# Minibinder against a CpXC domain-containing protein

The target is a CpXC domain-containing protein from Butyricicoccus, a family named for its Cys-Pro-X-Cys motif. The sequence used may be one domain of it. The binder is a 65-residue minibinder, changed a few residues at a time, with each mutant compared against the working design, meaning the best version so far. Both the structures and the effects described here were computed by comparing interface scores from predicted models; nothing was measured.

Target sequence: MSETRQDTFTCPQCGEDGPIDLWTSINVSQDPDARRRVEDLSIFEWTCPNCGKTCLVLHPCLYHDMTNEFMVWFAPDGEVQEGAEFSQLERYTLRTTSTPNEFREKVNILERHLDDRALELTKLILIMQLSRDNVDVVDVIFHSIDQNGQFVFVLVHPDGVEQYVRLPAATYQKLAHDVREYLFTPAHGFQTIDLKWAKESLELLKDM

Starting binder sequence: KRWKVEDLDEEKFMYVDDDGNTEDIEEEPLRYNGKKVEEIDFEYEEEEDEGLTEEEKLLKKYLGN

This is the structural model for those sequences.
Amino acid sequence: MSETRQDTFTCPQCGEDGPIDLWTSINVSQDPDARRRVEDLSIFEWTCPNCGKTCLVLHPCLYHDMTNEFMVWFAPDGEVQEGAEFSQLERYTLRTTSTPNEFREKVNILERHLDDRALELTKLILIMQLSRDNVDVVDVIFHSIDQNGQFVFVLVHPDGVEQYVRLPAATYQKLAHDVREYLFTPAHGFQTIDLKWAKESLELLKDM
Amino acid sequence: KRWKVEDLDEEKFMYVDDDGNTEDIEEEPLRYNGKKVEEIDFEYEEEEDEGLTEEEKLLKKYLGN
């Protein structure tokens, strides 16, 4: 069940107090419209009732997909999700994210039944090759799988230009195989699987 | 109590306290907005096996045929 908590937020433009609804948890299996609000980040939108200023108020949010058996914890300021209440979720993938882009990307990955560990490594391999080609990027974001089965990524450049790039599925598949065969991932609690994790894990894979 | 907030007009992160006072955060939002600008072809030119660095070996393993 999706849960909200009401609070008061003070507008940074006009200084007036206004009510804010905080989506503390989302159960997309029971509230499918919430998926769209995560994708466009409207779940964090706040509009001042006095002056009309709109901003994103970032708050902790637990995203639960019962159908695909995963939870993504969004912790913009390092907030910790208590693990004890989740001991009955052995089959679940449990992830922590800290930015809005990571939050919605992780949901996108996991609802497709993809291995996010393999995707973070795929992003790292792509970054490494782009760097050798003198292409500097500030971010790489998994977007989709196209009609031919190619993996589509968005490259974000330092000037803010966005480009789509396609990779054959084989890169992901090789990395997914190697992650499953050679990398141990603790089964307890929420894990952060991001580019830093990928860099550390690639060092381990070099010895294989 | 403070809130981490993204100001969509000025494109910045900030903290906002209970009095509405703001403190800018040096971290810039790296927003992916989903608008297609350009597609590029990514091609990997497979290197010969001789003399590869460790990095080149990894790239060949995962990007090569």

## The site

The binder lay across two kinds of target surface. Its first strands (W3 to D7, F13 to D17) ran along target strands around F9 and K53 to L58, a greasy stretch edged by charges such as D7, K53 and D77. Its long middle loop (L30 to Y44) followed the target strand E162 to L167 and reached the helix carrying L126, Q129 and L130. Its C-terminal helix (E55 to L63) sat against I125, M128, R132, K174 and L202.

## V37K

V37 sat in the binder's middle loop, with its greasy side chain against the target's E162. When V37K was put into the binder, predicted affinity for the target rose, and the edit was carried forward. K37 lay only lightly against E162 and Y164, while the neighbouring binder residue E39 picked up contact with V152. A likely reason is charge: lysine is positive and E162 negative, so it suits that spot better than valine.

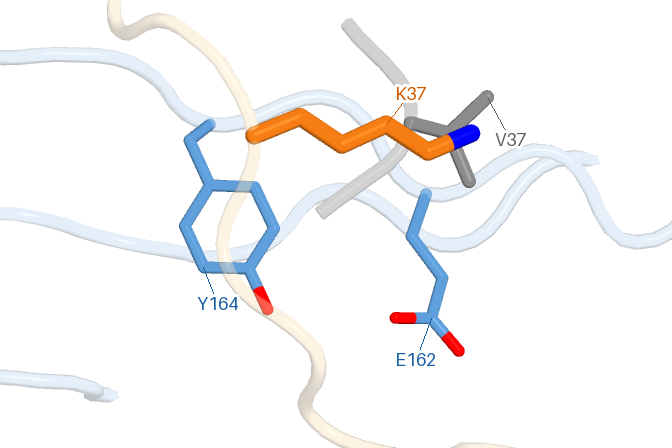
Close-up of V37K, with the old side chain in gray, the new one in orange and the target's E162 and Y164 in blue. Dashes in these pictures mark polar contacts in a single prediction; the text goes by what most predictions agree on, which may be fewer bonds.

## G20N

G20 was in the binder's third strand, lightly in contact with the target's T10, C11 and P12. By the model's reckoning, the G20N mutant was a far weaker binder than the working design, which stayed as it was. N20 held no lasting contact, and the binder settled differently: V5 lost V57 and D9 lost its salt bridge with K53, although K4 gained one with D77. Glycine is the smallest residue, so any side chain here may have been hard to accommodate.

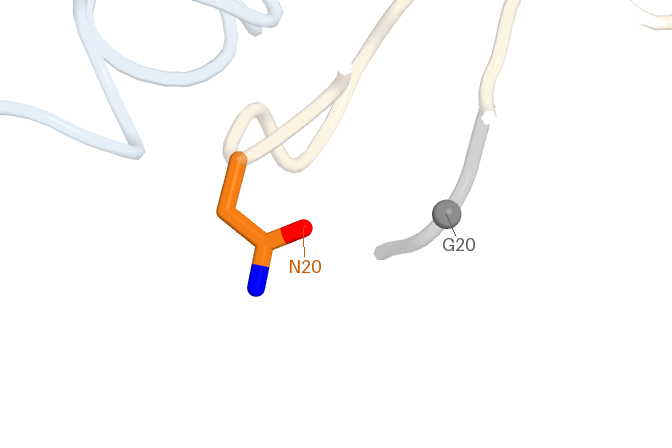
Close-up of G20N; no target residue lies close enough to be drawn.

## D17E, D41L, L59A and K61I

These four edits were made together. D17 lay lightly against the target's T10, and D41 formed a salt bridge with R166. On the helix, L59 was in contact with I125, M128, Q129 and R132, while K61 formed a salt bridge with D178 and a backbone hydrogen bond with K174. Once all four were introduced, the predicted interaction weakened greatly, and the working design was kept. The model could not place this mutant reliably, so its new contacts can't be read and no single edit can be blamed.

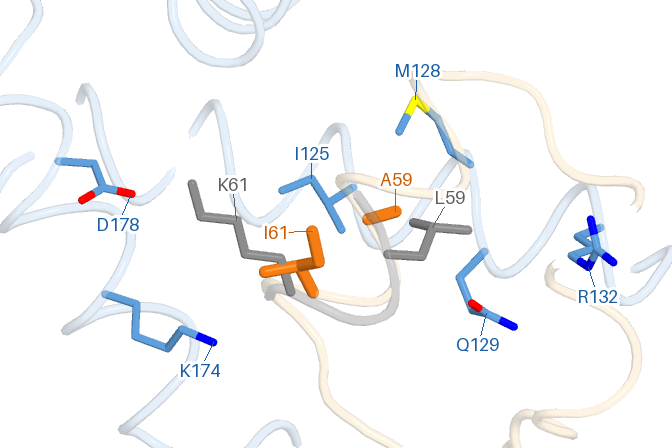
Close-up of L59A and K61I, with the target's I125, M128, Q129, R132, K174 and D178.

## L8M

L8, just after the binder's first strand, rested on the target's C55 and L56. With L8M in place, the binder appeared in the model to match the working design closely, and L8 was retained. M8 held C55 and L56 and also reached T54, while L30 lost contact with D139. Leucine and methionine are both greasy and similar in size, which probably explains the small effect.

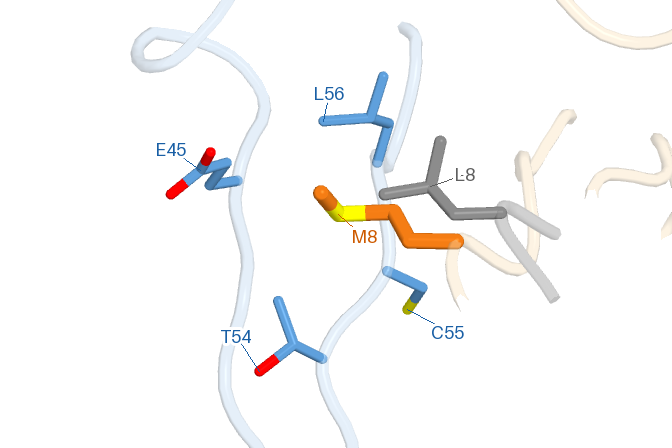
Close-up of L8M, with the target's E45, T54, C55 and L56.

## K4F, L8S, D9Q and K61E

K4 paired with L58 through its backbone, touched P76 and used its side chain to hydrogen-bond P76's backbone. L8 rested on C55 and L56, D9 formed a salt bridge with K53, and K61 formed one with D178. Carrying these four edits, the binder was expected to attach to the target less firmly, so none was adopted. F4 kept the backbone pairing but not the side-chain bond, S8 and Q9 made only slight contact, and E61 faced D178 with a like charge. The lost charge pairs may have contributed, though the edits can't be separated.

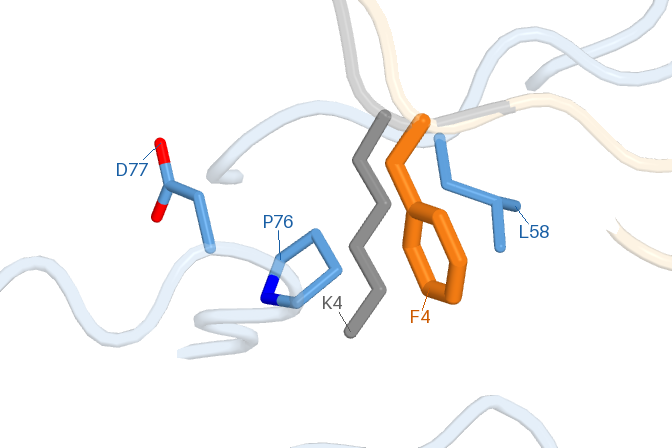
Close-up of K4F, with the target's L58, P76 and D77.

## V16I, L30T, F42Y and Y44L

V16 touched the target's F9 and P12. L30 lay among N101, V138, D139, I141 and V156. F42 sat in a greasy pocket formed by L126, L130, V165 and L167, beside Q129, and Y44 also touched Q129. With these edits, the binder may well bind the target less avidly, according to the prediction, and the working design stood. I16 kept its contacts, T30 kept only a backbone bond with N101, Y42 gained a hydrogen bond with D133 but lost L167, and L44 hardly met Q129. Threonine is smaller and more polar than leucine, which may be part of the cause.

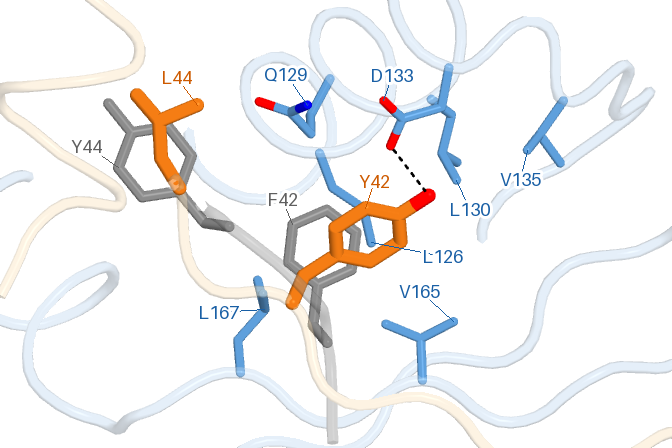
Close-up of F42Y and Y44L, with the target's L126, Q129, L130, D133, V135, V165 and L167.

## D17S

D17, at the end of the binder's second strand, lay only lightly against T10. When D17S was put into the binder, predicted affinity for the target fell sharply, and D17 stayed. S17 had no lasting contact. The binder also sat differently on the target: V5 lost V57, D9 lost K53 and F13 lost L58. So little contact at the position itself doesn't explain so large a drop. D17 may matter more to the binder's own shape than to the target.

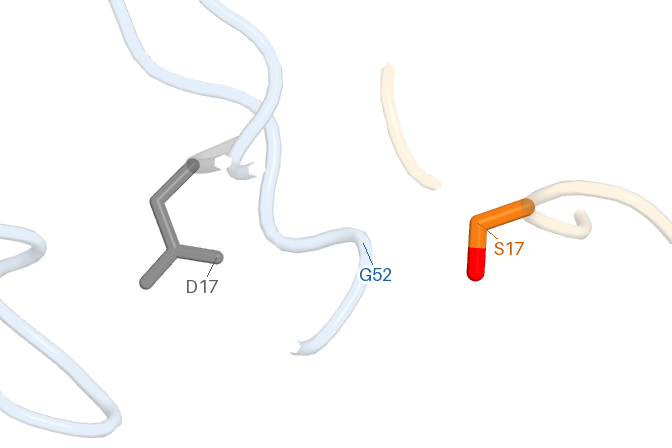
Close-up of D17S, with the target's G52.

## G34Y

G34, in the middle loop, made backbone hydrogen bonds with the target's E162 and Y164. By the model's reckoning, the G34Y mutant was a weaker binder than the working design, and glycine was kept. Y34 reached H143 and kept the bond with Y164, but lost the one with E162. Nearby, Y32 lost V154 and L30 lost D139 as the binder moved. The likely reason is size: a large ring in place of no side chain at all probably pushed the loop off its course.

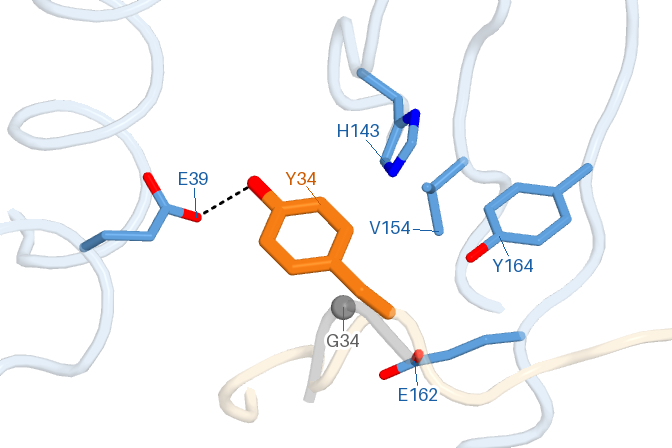
Close-up of G34Y, with the target's E39, H143, V154, E162 and Y164.

## I40F

I40 touched Q163 and V165, and its backbone bonded with Y164 and R166. Once I40F was introduced, the predicted interaction between binder and target weakened, so the edit was dropped. F40 kept V165 and the backbone pairing with Y164, but lost Q163 and the bond with R166. The neighbouring E39 also lost V152. Phenylalanine is bulkier than isoleucine and may simply have fitted this edge less well.

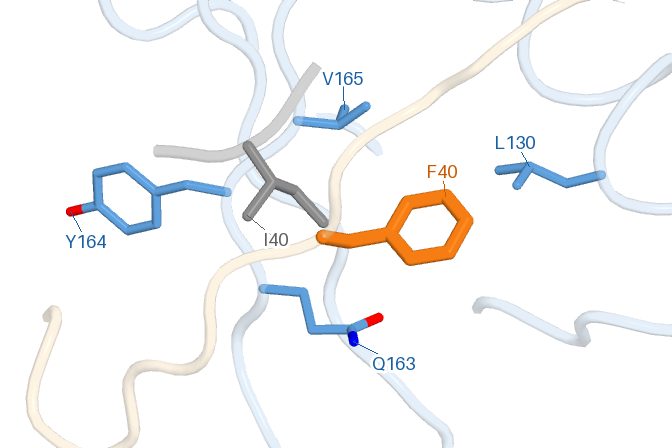
Close-up of I40F, with the target's L130, Q163, Y164 and V165.

## F42D

F42 filled the pocket formed by the target's L126, Q129, L130, V165 and L167, and its backbone paired with R166. With F42D in place, the binder appeared in the model to underperform the working design by a wide margin, and F42 remained. D42 kept no lasting contact with the target. Aspartate is small and charged, so it was probably a poor replacement for an aromatic ring among greasy side chains.

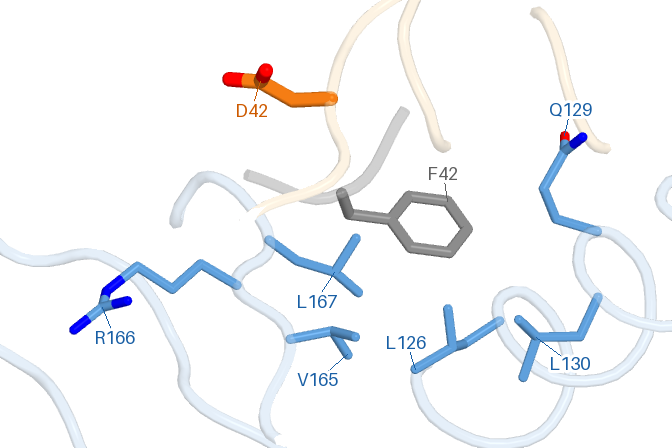
Close-up of F42D, with the target's L126, Q129, L130, V165, R166 and L167.

## K1R, K4M, K35H and Y62H

K1 formed a salt bridge with the target's D7, K4 held L58 and P76, and K35 made a backbone bond with Y164. Y62, on the helix, touched I125, K174 and L175 and hydrogen-bonded T171 and D178. Carrying these edits, the binder was expected to attach to the target less firmly, and the working design was unchanged. R1 kept its salt bridge, M4 lost the side-chain bond with P76, H35 only grazed H143, and H62 met M128 instead of its old partners. Histidine is smaller than tyrosine, which may have mattered, but the edits came as a set.

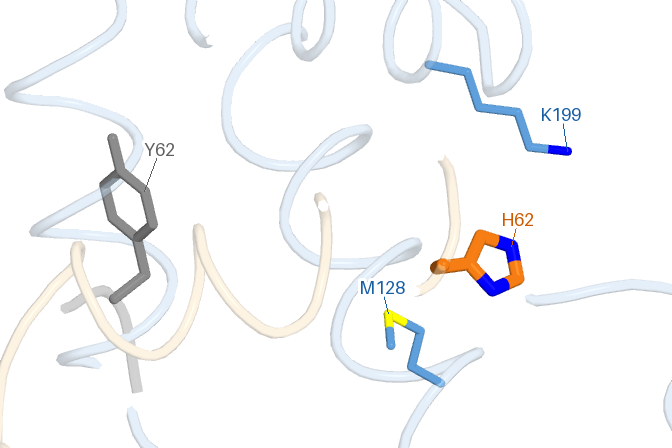
Close-up of Y62H, with the target's M128 and K199.

## T22V, K35E, E39V and Y44D

T22 touched the target's P12, and K35 made a backbone bond with Y164. E39 formed a salt bridge with R166 while sitting near the like-charged D146, and Y44 touched Q129. With these edits, the binder may well bind the target far less avidly, by the model's prediction, and none was kept. V22 and E35 held their old contacts, V39 kept Y164 and R166 but without the salt bridge, and D44 touched nothing lasting. Losing the charge pair with R166 is a plausible part of the cause.

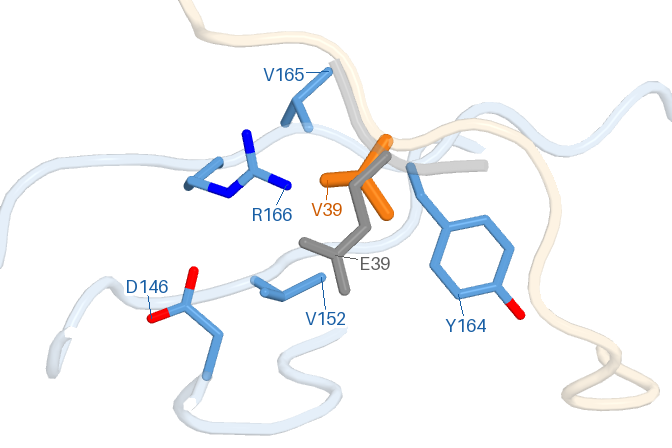
Close-up of E39V, with the target's D146, V152, Y164, V165 and R166.

## F42Y

This mutant carried F42Y alone. F42 still filled its pocket between the target's helix and strand, against L126, L130, V165 and L167. When F42Y was put into the binder, predicted affinity for the target fell, and phenylalanine stayed. Y42 kept most of the pocket and the backbone pairing with R166, and it gained a hydrogen bond with D133, but it lost L167. The added hydroxyl is polar, and the new bond may not have repaid the cost of placing it in greasy surroundings.

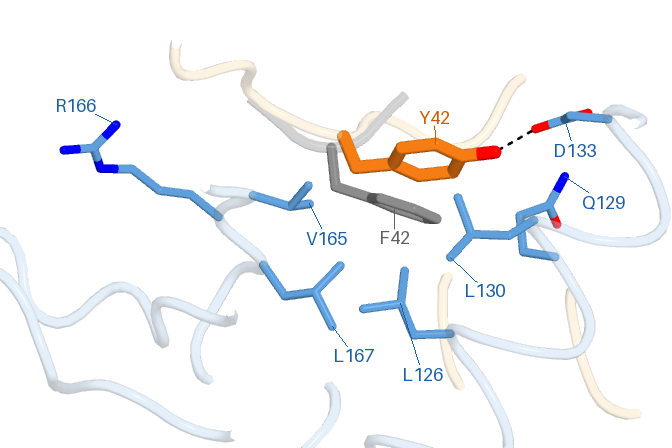
Close-up of F42Y, with the target's L126, Q129, L130, D133, V165, R166 and L167.

## E6Y, E28P, R31V and E43R

E6, in the first strand, paired with the target's L56 through its backbone. E28 and E43 had no lasting contact, and R31 lay lightly against V156 and E162. By the model's reckoning, the mutant with all four edits was a stronger binder than the working design, and it took that place. Y6 kept the pairing with L56, P28 met D139, and R43 came near D133. V31 touched N101, I141 and E162, and its backbone bonded with N101 and R104. The closer fit of this loop may explain the gain, but no edit was tested alone.

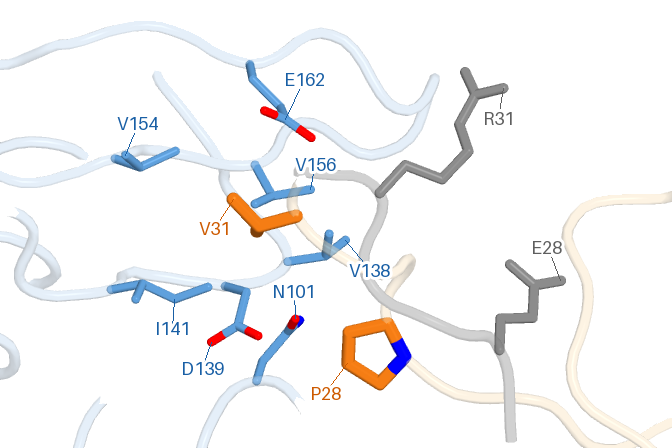
Close-up of R31V and E28P, with the target's N101, V138, D139, I141, V154, V156 and E162.

## F42H, L59R, K61L and L63I

F42 sat in its greasy pocket, L59 touched the target's M128 and Q129, K61 formed its salt bridge with D178, and L63 touched I125 and Q129. Once these edits were introduced, the predicted interaction persisted almost unaltered, and the working design was kept. Yet H42, R59 and I63 had no lasting contact with the target, and L61 only brushed R132. The contacts don't explain this result.

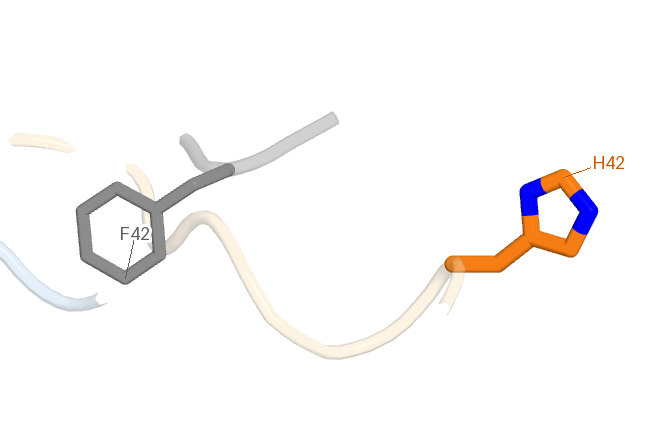
Close-up of F42H; no target residue lies close enough to be drawn.

## L58K

L58, on the helix, rested on the target's L202 and K206. With L58K in place, the binder appeared in the model to underperform the working design, and leucine stayed. K58 kept L202 and formed a salt bridge with E203, but lost K206. The new charge pair probably didn't make up for replacing a greasy side chain with a charged one beside L202, with the like-charged K206 close by.

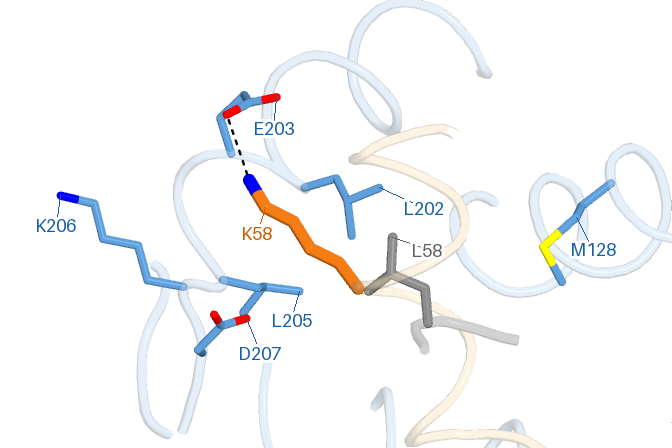
Close-up of L58K, with the target's M128, L202, E203, L205, K206 and D207.

## E56R

E56, also on the helix, formed a salt bridge with the target's R132. Carrying E56R, the binder was expected to attach to the target with about equal firmness, and E56 was retained. R56 still touched R132, now with like charges facing each other. The neighbouring E55 also pairs with R132, which may have softened the effect.

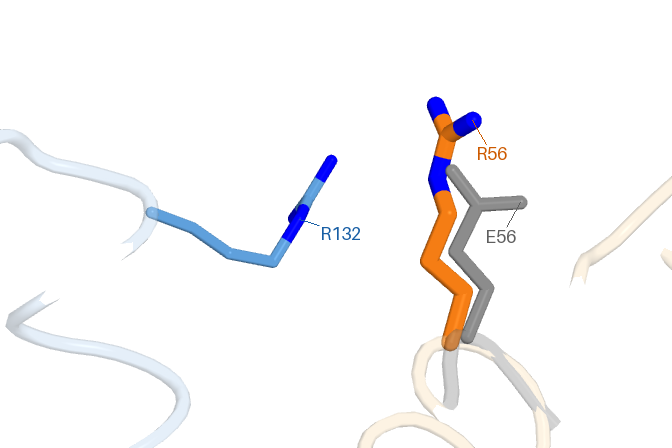
Close-up of E56R, with the target's R132.

## The final design

The overall best was the working design carrying V37K, E6Y, E28P, R31V and E43R, predicted to bind far better than the start.

Final binder sequence: KRWKVYDLDEEKFMYVDDDGNTEDIEEPPLVYNGKKKEEIDFRYEEEEDEGLTEEEKLLKKYLGN

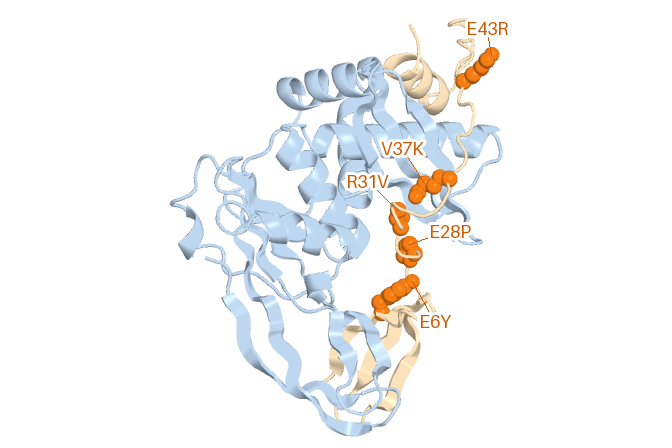
The whole final complex, with the target in pale blue, the binder in pale orange and the side chains that differ from the start as orange spheres.

## What this target wants from a binder

The predictions favor a greasy side chain at position 42, in the pocket of L126, L130, V165 and L167. Aspartate and tyrosine each cost predicted affinity there when tried alone, and phenylalanine served best. Some doubt remains, because histidine arrived with three other edits at little predicted cost. Leucine at 58 was favored over lysine beside L202, isoleucine at 40 over phenylalanine, and position 8 accepted leucine or methionine about equally.

Along E162 to R166, charge seems worth matching: lysine at 37 near E162 was favored on its own, and glutamate at 39 pairs with R166, though its loss was tested only within a set. K4 and Y44 also look worth keeping, on the same uncertain footing. In the 28 to 31 loop, proline and valine came with a predicted gain, shared with E6Y and E43R.

The predictions advise against disturbing G20, D17 and G34. Each was costly to change alone, and at G20 and D17 the harm went well beyond the few contacts they make. The helix seems more forgiving at 56, where even a reversed charge changed little.